# Designing a nanobody against the helices of a RelE/ParE family toxin

The target is a type II toxin-antitoxin system toxin of the RelE/ParE family, from Bacteroidota. The binder covers a surface formed by its helices, where greasy and charged residues sit side by side. P9, F12, I15, I19 and F34 offer nonpolar surface, E13 and D20 carry negative charge, K31 carries positive charge, and Q16 and N23 offer hydrogen bonds.

Target sequence: MRYKLIIQPEVFEDIQQGIDWYNSRQKGLGKRFFNAVQHEYKTLRVNPGFQVRYDEVKCLPVKKFPYMIHYYINEESKTVVIMGVINTYLNPSIWEKRTGKIN

The binder is a nanobody, numbered sequentially along the chain rather than by an antibody scheme.

Starting binder sequence: QVQLQESGGGLVQPGGSLRLSCAASGSIASYAKMGWYRQAPGKQREQVATIFQYGMIYYADSVKGRFTISRDNAKNTVYLQMNSLKPEDTAVYYCNARSSRGPFGGEDSWGQGTQVTVSS

In the starting model, CDR2 covers much of the site: F52 rests against F12, E13 and Q16, Y54 reaches I19, K31, F34 and N23, M56 meets F12, I15 and F34, and Y58 covers P9 and F12. K33 in CDR1 and R98 in CDR3 both form salt bridges with E13. All structures and all outcomes here are computed; nothing was measured at the bench, so real binding remains unknown.

Trial 1. This candidate carries two CDR2 swaps, F52L and Y54K. F52 lies against F12, E13 and Q16, while Y54 contacts I19, K31 and F34 and hydrogen-bonds to N23. The candidate is far inferior by the score, and the working design stays as it was. The model finds no reliable placement, so new contacts cannot be read. One plausible factor is that lysine brings positive charge towards K31, though the two swaps are not separated.

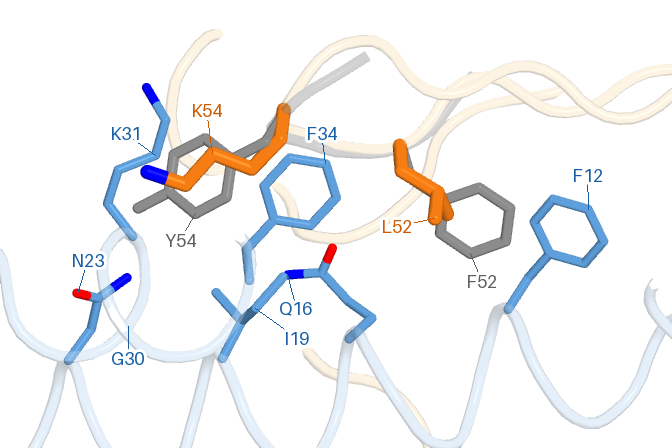
Close-up of Y54K and F52L laid onto the earlier design's pose, with the old side chains gray, the new ones orange and target residues including F12, Q16, I19, K31 and F34 blue. In every panel, a dashed line is a polar contact in that particular model; only those that persist from model to model count as bonds in the text.

Trial 2. The swap is S100P in CDR3, where the serine hydrogen-bonds to the target's D20. By the score the candidate is level with the working design, which is kept. P100 only grazes D20, while the binder's Y54 picks up contact with G30. Proline has no hydroxyl to replace the lost bond, so that bond probably adds little to predicted binding here.

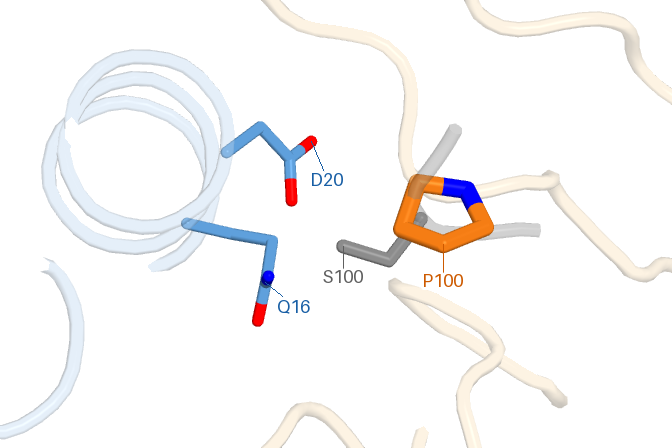
Close-up of S100P with target residues Q16 and D20.

Trial 3. Y54M tests the CDR2 tyrosine alone. Y54 touches I19, K31 and F34 and hydrogen-bonds to N23. The score shows next to no difference, and the working design remains unchanged. M54 still covers I19, K31 and F34 but loses the bond to N23. Methionine is also large and nonpolar, which may be why it can stand in for tyrosine here.

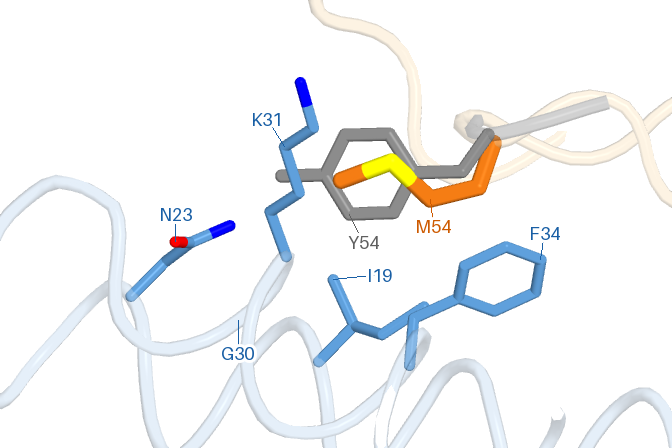
Close-up of Y54M with target residues I19, N23, G30, K31 and F34.

Trial 4. Four swaps come together: K33Y, Y54F, I57F and G102P. K33 forms a salt bridge with E13, and Y54 has the contacts described above. I57 just reaches F12, and G102 lightly touches D20 and S24. By the score this candidate is far inferior, so none of the swaps is carried forward. No trustworthy pose emerges. Losing the positive charge opposite E13 may contribute, but the swaps cannot be told apart.

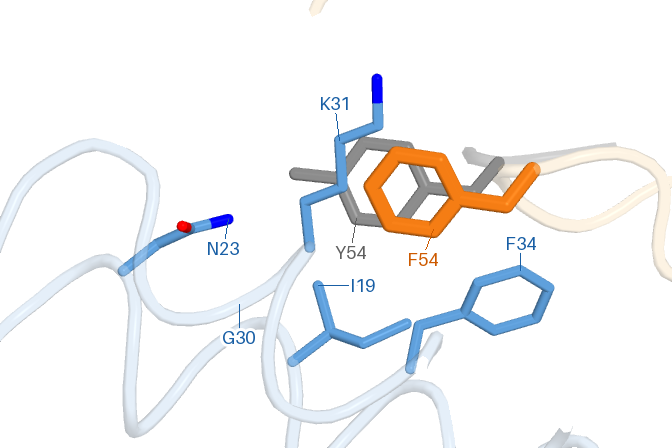
Close-up of Y54F with target residues I19, N23, G30, K31 and F34.

Trial 5. The next candidate combines A32D, K33R, Y54Q and G102T. In the working design A32 sits against Q16, K33 pairs with E13, Y54 spans I19, K31, F34 and N23, and G102 lightly touches D20 and S24. The result is far inferior by the score, and the working design stands. The binder settles into a different pose. R33 keeps the salt bridge and gains contact with F12, Q54 keeps I19 and bonds to D20, and T102 has no steady contact. D32 still meets Q16 but lies close to D20, so repulsion between like charges may be part of the problem.

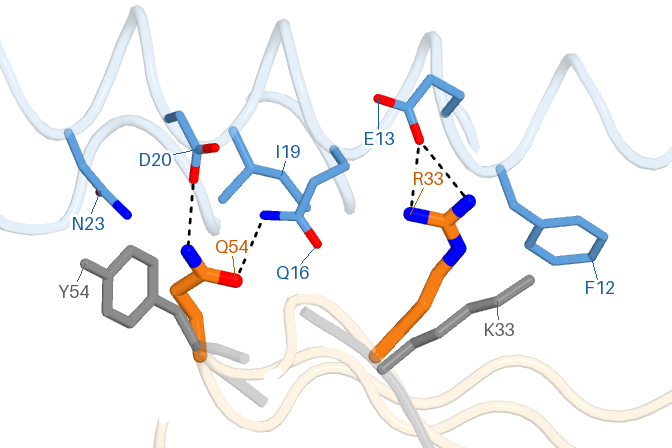
Close-up of Y54Q and K33R, the old binder laid onto the new pose, with target residues including F12, E13, Q16, I19 and D20.

Trial 6. Here F52M, Y54F, I57S and Y58V change CDR2 together. F52 covers F12, E13 and Q16, Y54 covers I19, K31 and F34 and bonds to N23, I57 just reaches F12, and Y58 lies over P9 and F12. The candidate is far inferior by the score and is set aside. Its modelled placement is too uncertain to read. Replacing the aromatic rings at 52 and 58 may weaken the cover over F12, but no swap is isolated.

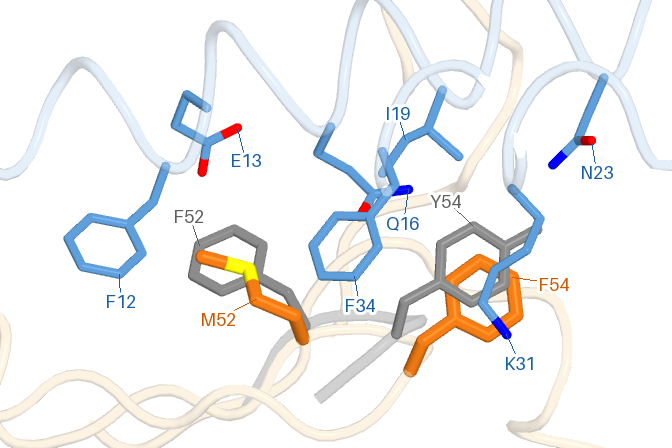
Close-up of Y54F and F52M laid onto the earlier design's pose, with target residues including F12, E13, Q16, I19 and F34.

Trial 7. A32M is a single swap in CDR1, where the small alanine rests against Q16. By the score it is far inferior, and the working design keeps its alanine. The model no longer gives a dependable pose. With only one swap, the drop belongs to methionine at this position; its greater bulk probably does not fit.

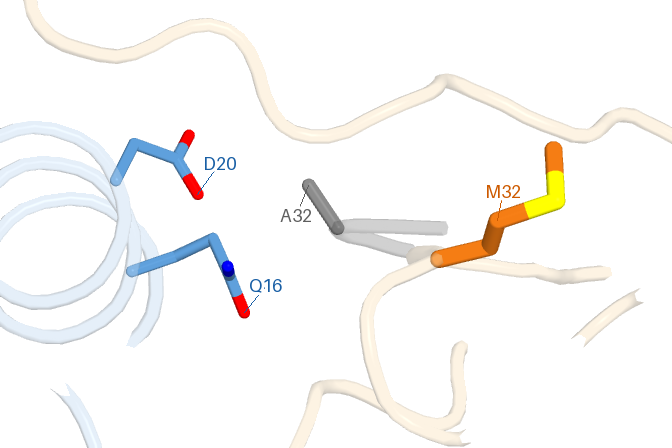
Close-up of A32M with target residues Q16 and D20.

Trial 8. Q53S shortens a CDR2 side chain that hydrogen-bonds to Q16. This candidate is superior by the score and becomes the working design. S53 bonds to Q16 through its backbone as well as keeping a hydrogen bond to that residue, and it also touches I19. Nearby, Y54 now meets G30, and its side chain bonds to the backbone of K31. A smaller polar residue may let CDR2 sit better here.

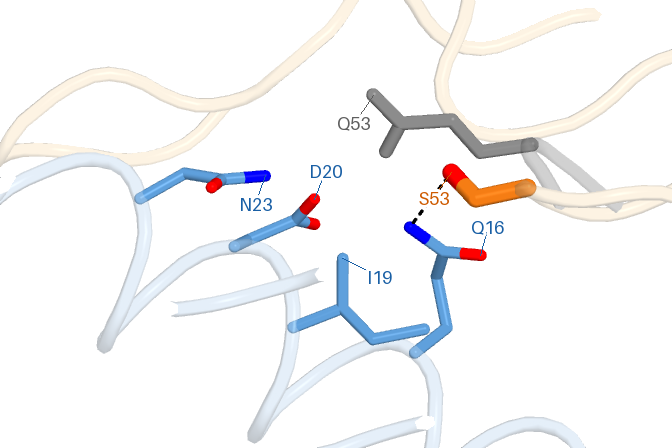
Close-up of Q53S with target residues Q16, I19, D20 and N23.

Trial 9. Y54D and I57L are added to the new working design. Y54 now touches I19, G30, K31 and F34, with hydrogen bonds to N23 and the backbone of K31; I57 just reaches F12. The pair is far inferior by the score, and neither swap is kept. The pose is not reliable. Aspartate replaces a large aromatic ring with a small charged group, a likely poor match for I19 and F34, although I57L changes at the same time.

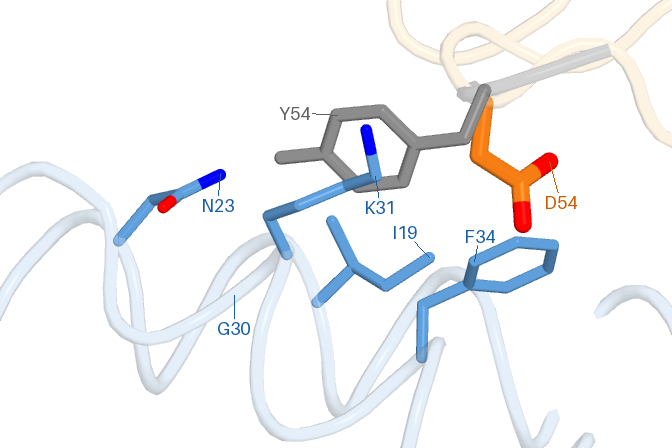
Close-up of Y54D laid onto the earlier design's pose, with target residues I19, N23, G30, K31 and F34.

Trial 10. This candidate brings F52L, M56I, Y58M and R98L. F52 touches F12, E13 and Q16, M56 meets F12, I15 and F34, Y58 covers P9 and F12, and R98 forms a salt bridge with E13. It proves far inferior by the score, leaving the working design in place. The model cannot place it with confidence. Leucine at 98 cannot pair with E13's charge, a possible cause among four.

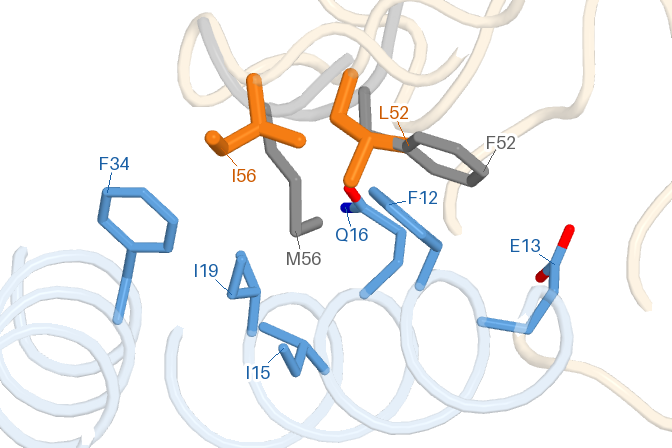
Close-up of M56I and F52L laid onto the earlier design's pose, with target residues including F12, E13, I15, Q16 and F34.

Trial 11. A32K, K33G, F52Y and Y58L are tried together. A32 rests against Q16, K33 pairs with E13, F52 covers F12, E13 and Q16, and Y58 lies over P9 and F12. By the score the set is far inferior, and all four are dropped. Again there is no dependable pose. Glycine has no side chain to replace K33's salt bridge, which may matter, but the blame cannot be divided.

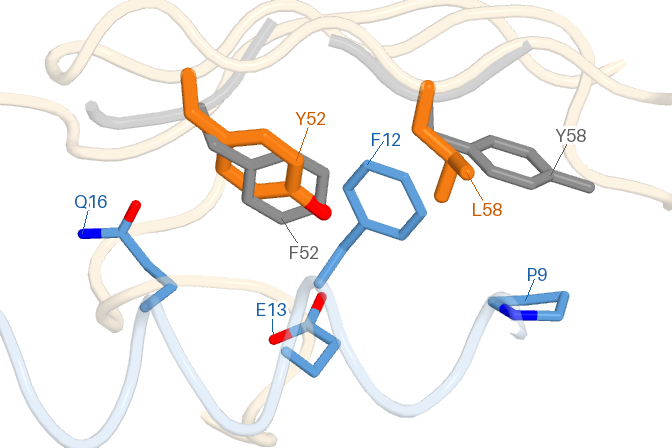
Close-up of F52Y and Y58L laid onto the earlier design's pose, with target residues P9, F12, E13 and Q16.

Trial 12. S100P returns, now paired with R101S. In the current working design neither S100 nor R101 holds a steady contact with the target. The candidate is superior by the score and becomes the working design. P100 grazes D20, and the backbone of S101 hydrogen-bonds to D20. Since S100P alone made little difference in the starting design, R101S or the pairing probably matters, though the background has changed.

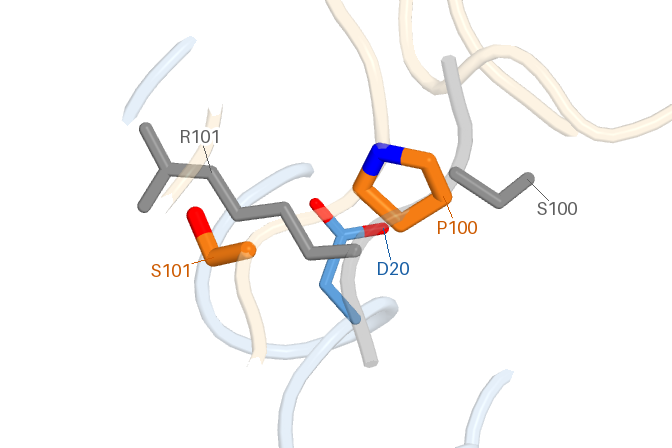
Close-up of R101S and S100P with target residue D20.

Trial 13. The swaps are A32H, F52L, S53P and Y54L. A32 sits against Q16, F52 touches F12, E13 and Q16, S53 bonds to Q16 and meets I19, and Y54 spans I19, G30, K31, F34 and N23. The outcome is far inferior by the score, and the working design is retained. Its pose is unreliable. Proline lacks the hydroxyl that serine offers beside Q16, one possible factor among several.

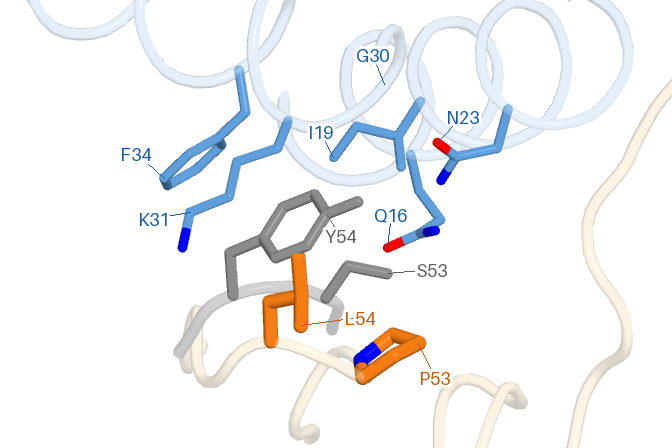
Close-up of Y54L and S53P laid onto the earlier design's pose, with target residues including Q16, I19, N23, K31 and F34.

Trial 14. M34I, F52Y, G55D and P103R are combined. F52 covers F12, E13 and Q16; the other three have no steady target contact in the working design. This candidate is superior by the score and is carried forward as the working design. Y52 keeps those contacts and adds a hydrogen bond to E13, while the other new residues still make no steady contact. Tyrosine's ring plus a hydroxyl suits this mixed patch, but the other swaps may also contribute.

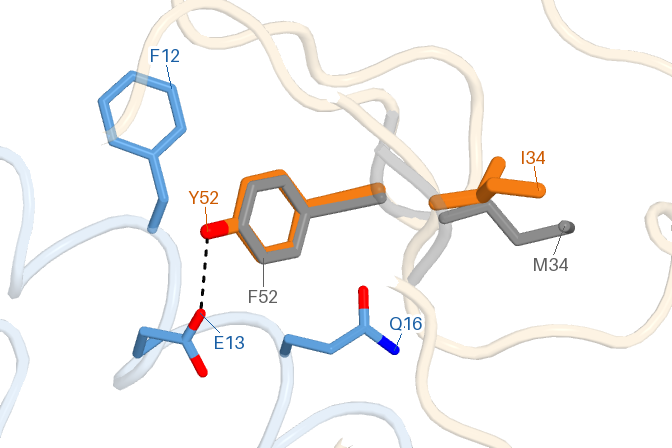
Close-up of F52Y and M34I with target residues F12, E13 and Q16.

Trial 15. Y58I and R98Y alter a CDR2 and a CDR3 contact. Y58 lies over P9 and F12, and R98 forms a salt bridge with E13. Together they are far inferior by the score, so the working design does not change. I58 still covers P9 and F12, whereas Y98 only skims D20 and no longer pairs with E13. The lost charge pairing is the clearer suspect, though the swaps are not tested apart.

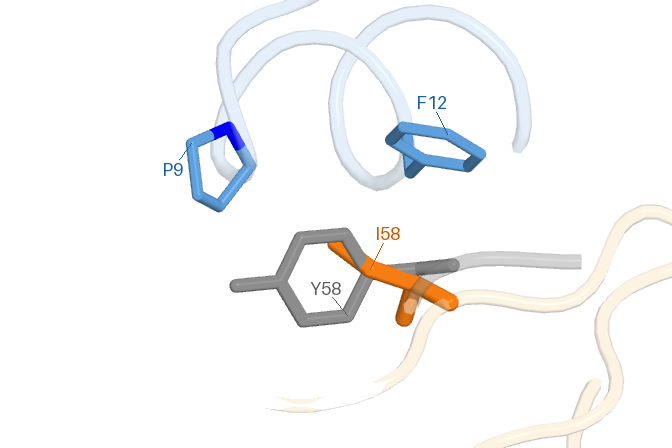
Close-up of Y58I with target residues P9 and F12.

Trial 16. F104A trims a CDR3 phenylalanine that rests against Q17. By the score the candidate is neither better nor worse to any real degree, and F104 stays. A104 has no steady contact with the target. The bulky ring therefore seems to add little to predicted binding.

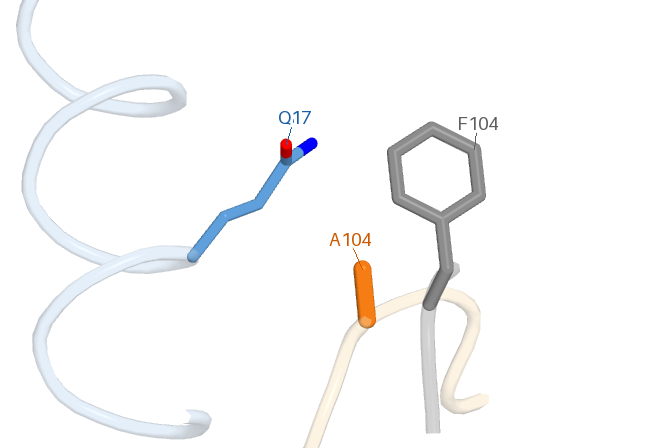
Close-up of F104A with target residue Q17.

The best design overall is the one from trial 14. It carries M34I, F52Y, Q53S, G55D, S100P, R101S and P103R, and it is far superior to the starting design by the score, with a confidently modelled interface.

Final binder sequence: QVQLQESGGGLVQPGGSLRLSCAASGSIASYAKIGWYRQAPGKQREQVATIYSYDMIYYADSVKGRFTISRDNAKNTVYLQMNSLKPEDTAVYYCNARSPSGRFGGEDSWGQGTQVTVSS

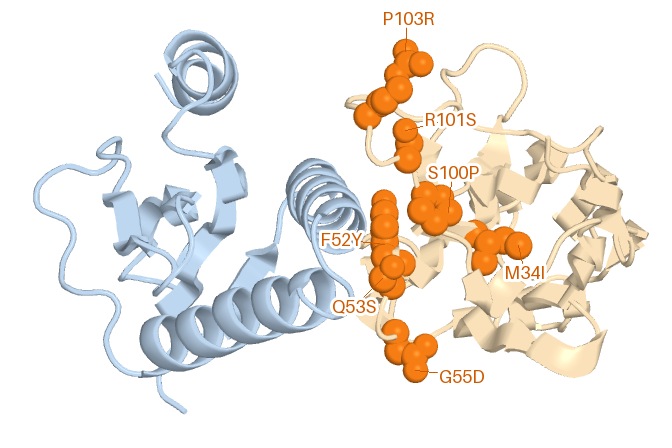
The whole final complex, target pale blue and binder pale orange, with the side chains that differ from the start as orange spheres.

What does this target want from a binder? The predictions favor a CDR2 that covers the greasy helix surface while meeting the polar groups at its edge. Position 52 seems to suit an aromatic residue: tyrosine appears in the best design, while leucine and methionine appear only in far inferior combinations. Yet tyrosine also appears in one of those, so it is no guarantee. At 53, small, polar serine is the best supported choice, next to Q16 and I19.

Position 54 needs broad nonpolar cover over I19 and F34. Tyrosine serves well, and methionine matched it in the starting design. Lysine, glutamine and aspartate fared badly, but so did phenylalanine and leucine, always alongside other swaps. Keeping Y58 over P9 and F12 and M56 over F12, I15 and F34 is the cautious choice, since their replacements were never tested alone.

Facing E13, the predictions favor positive charge at 33 and 98. Every candidate that lost either one did far worse, though never as a single swap. Arginine at 33 kept the salt bridge, yet its candidate still failed to compete. At 32, small alanine is the safest choice: methionine alone was harmful, and aspartate, lysine and histidine fared no better in combinations.

The 100–101 stretch of CDR3 favors proline followed by serine, near D20, while F104 looks open to change. Above all, avoid bulk at 32, and be wary of removing the charges facing E13 or the aromatic cover over F12.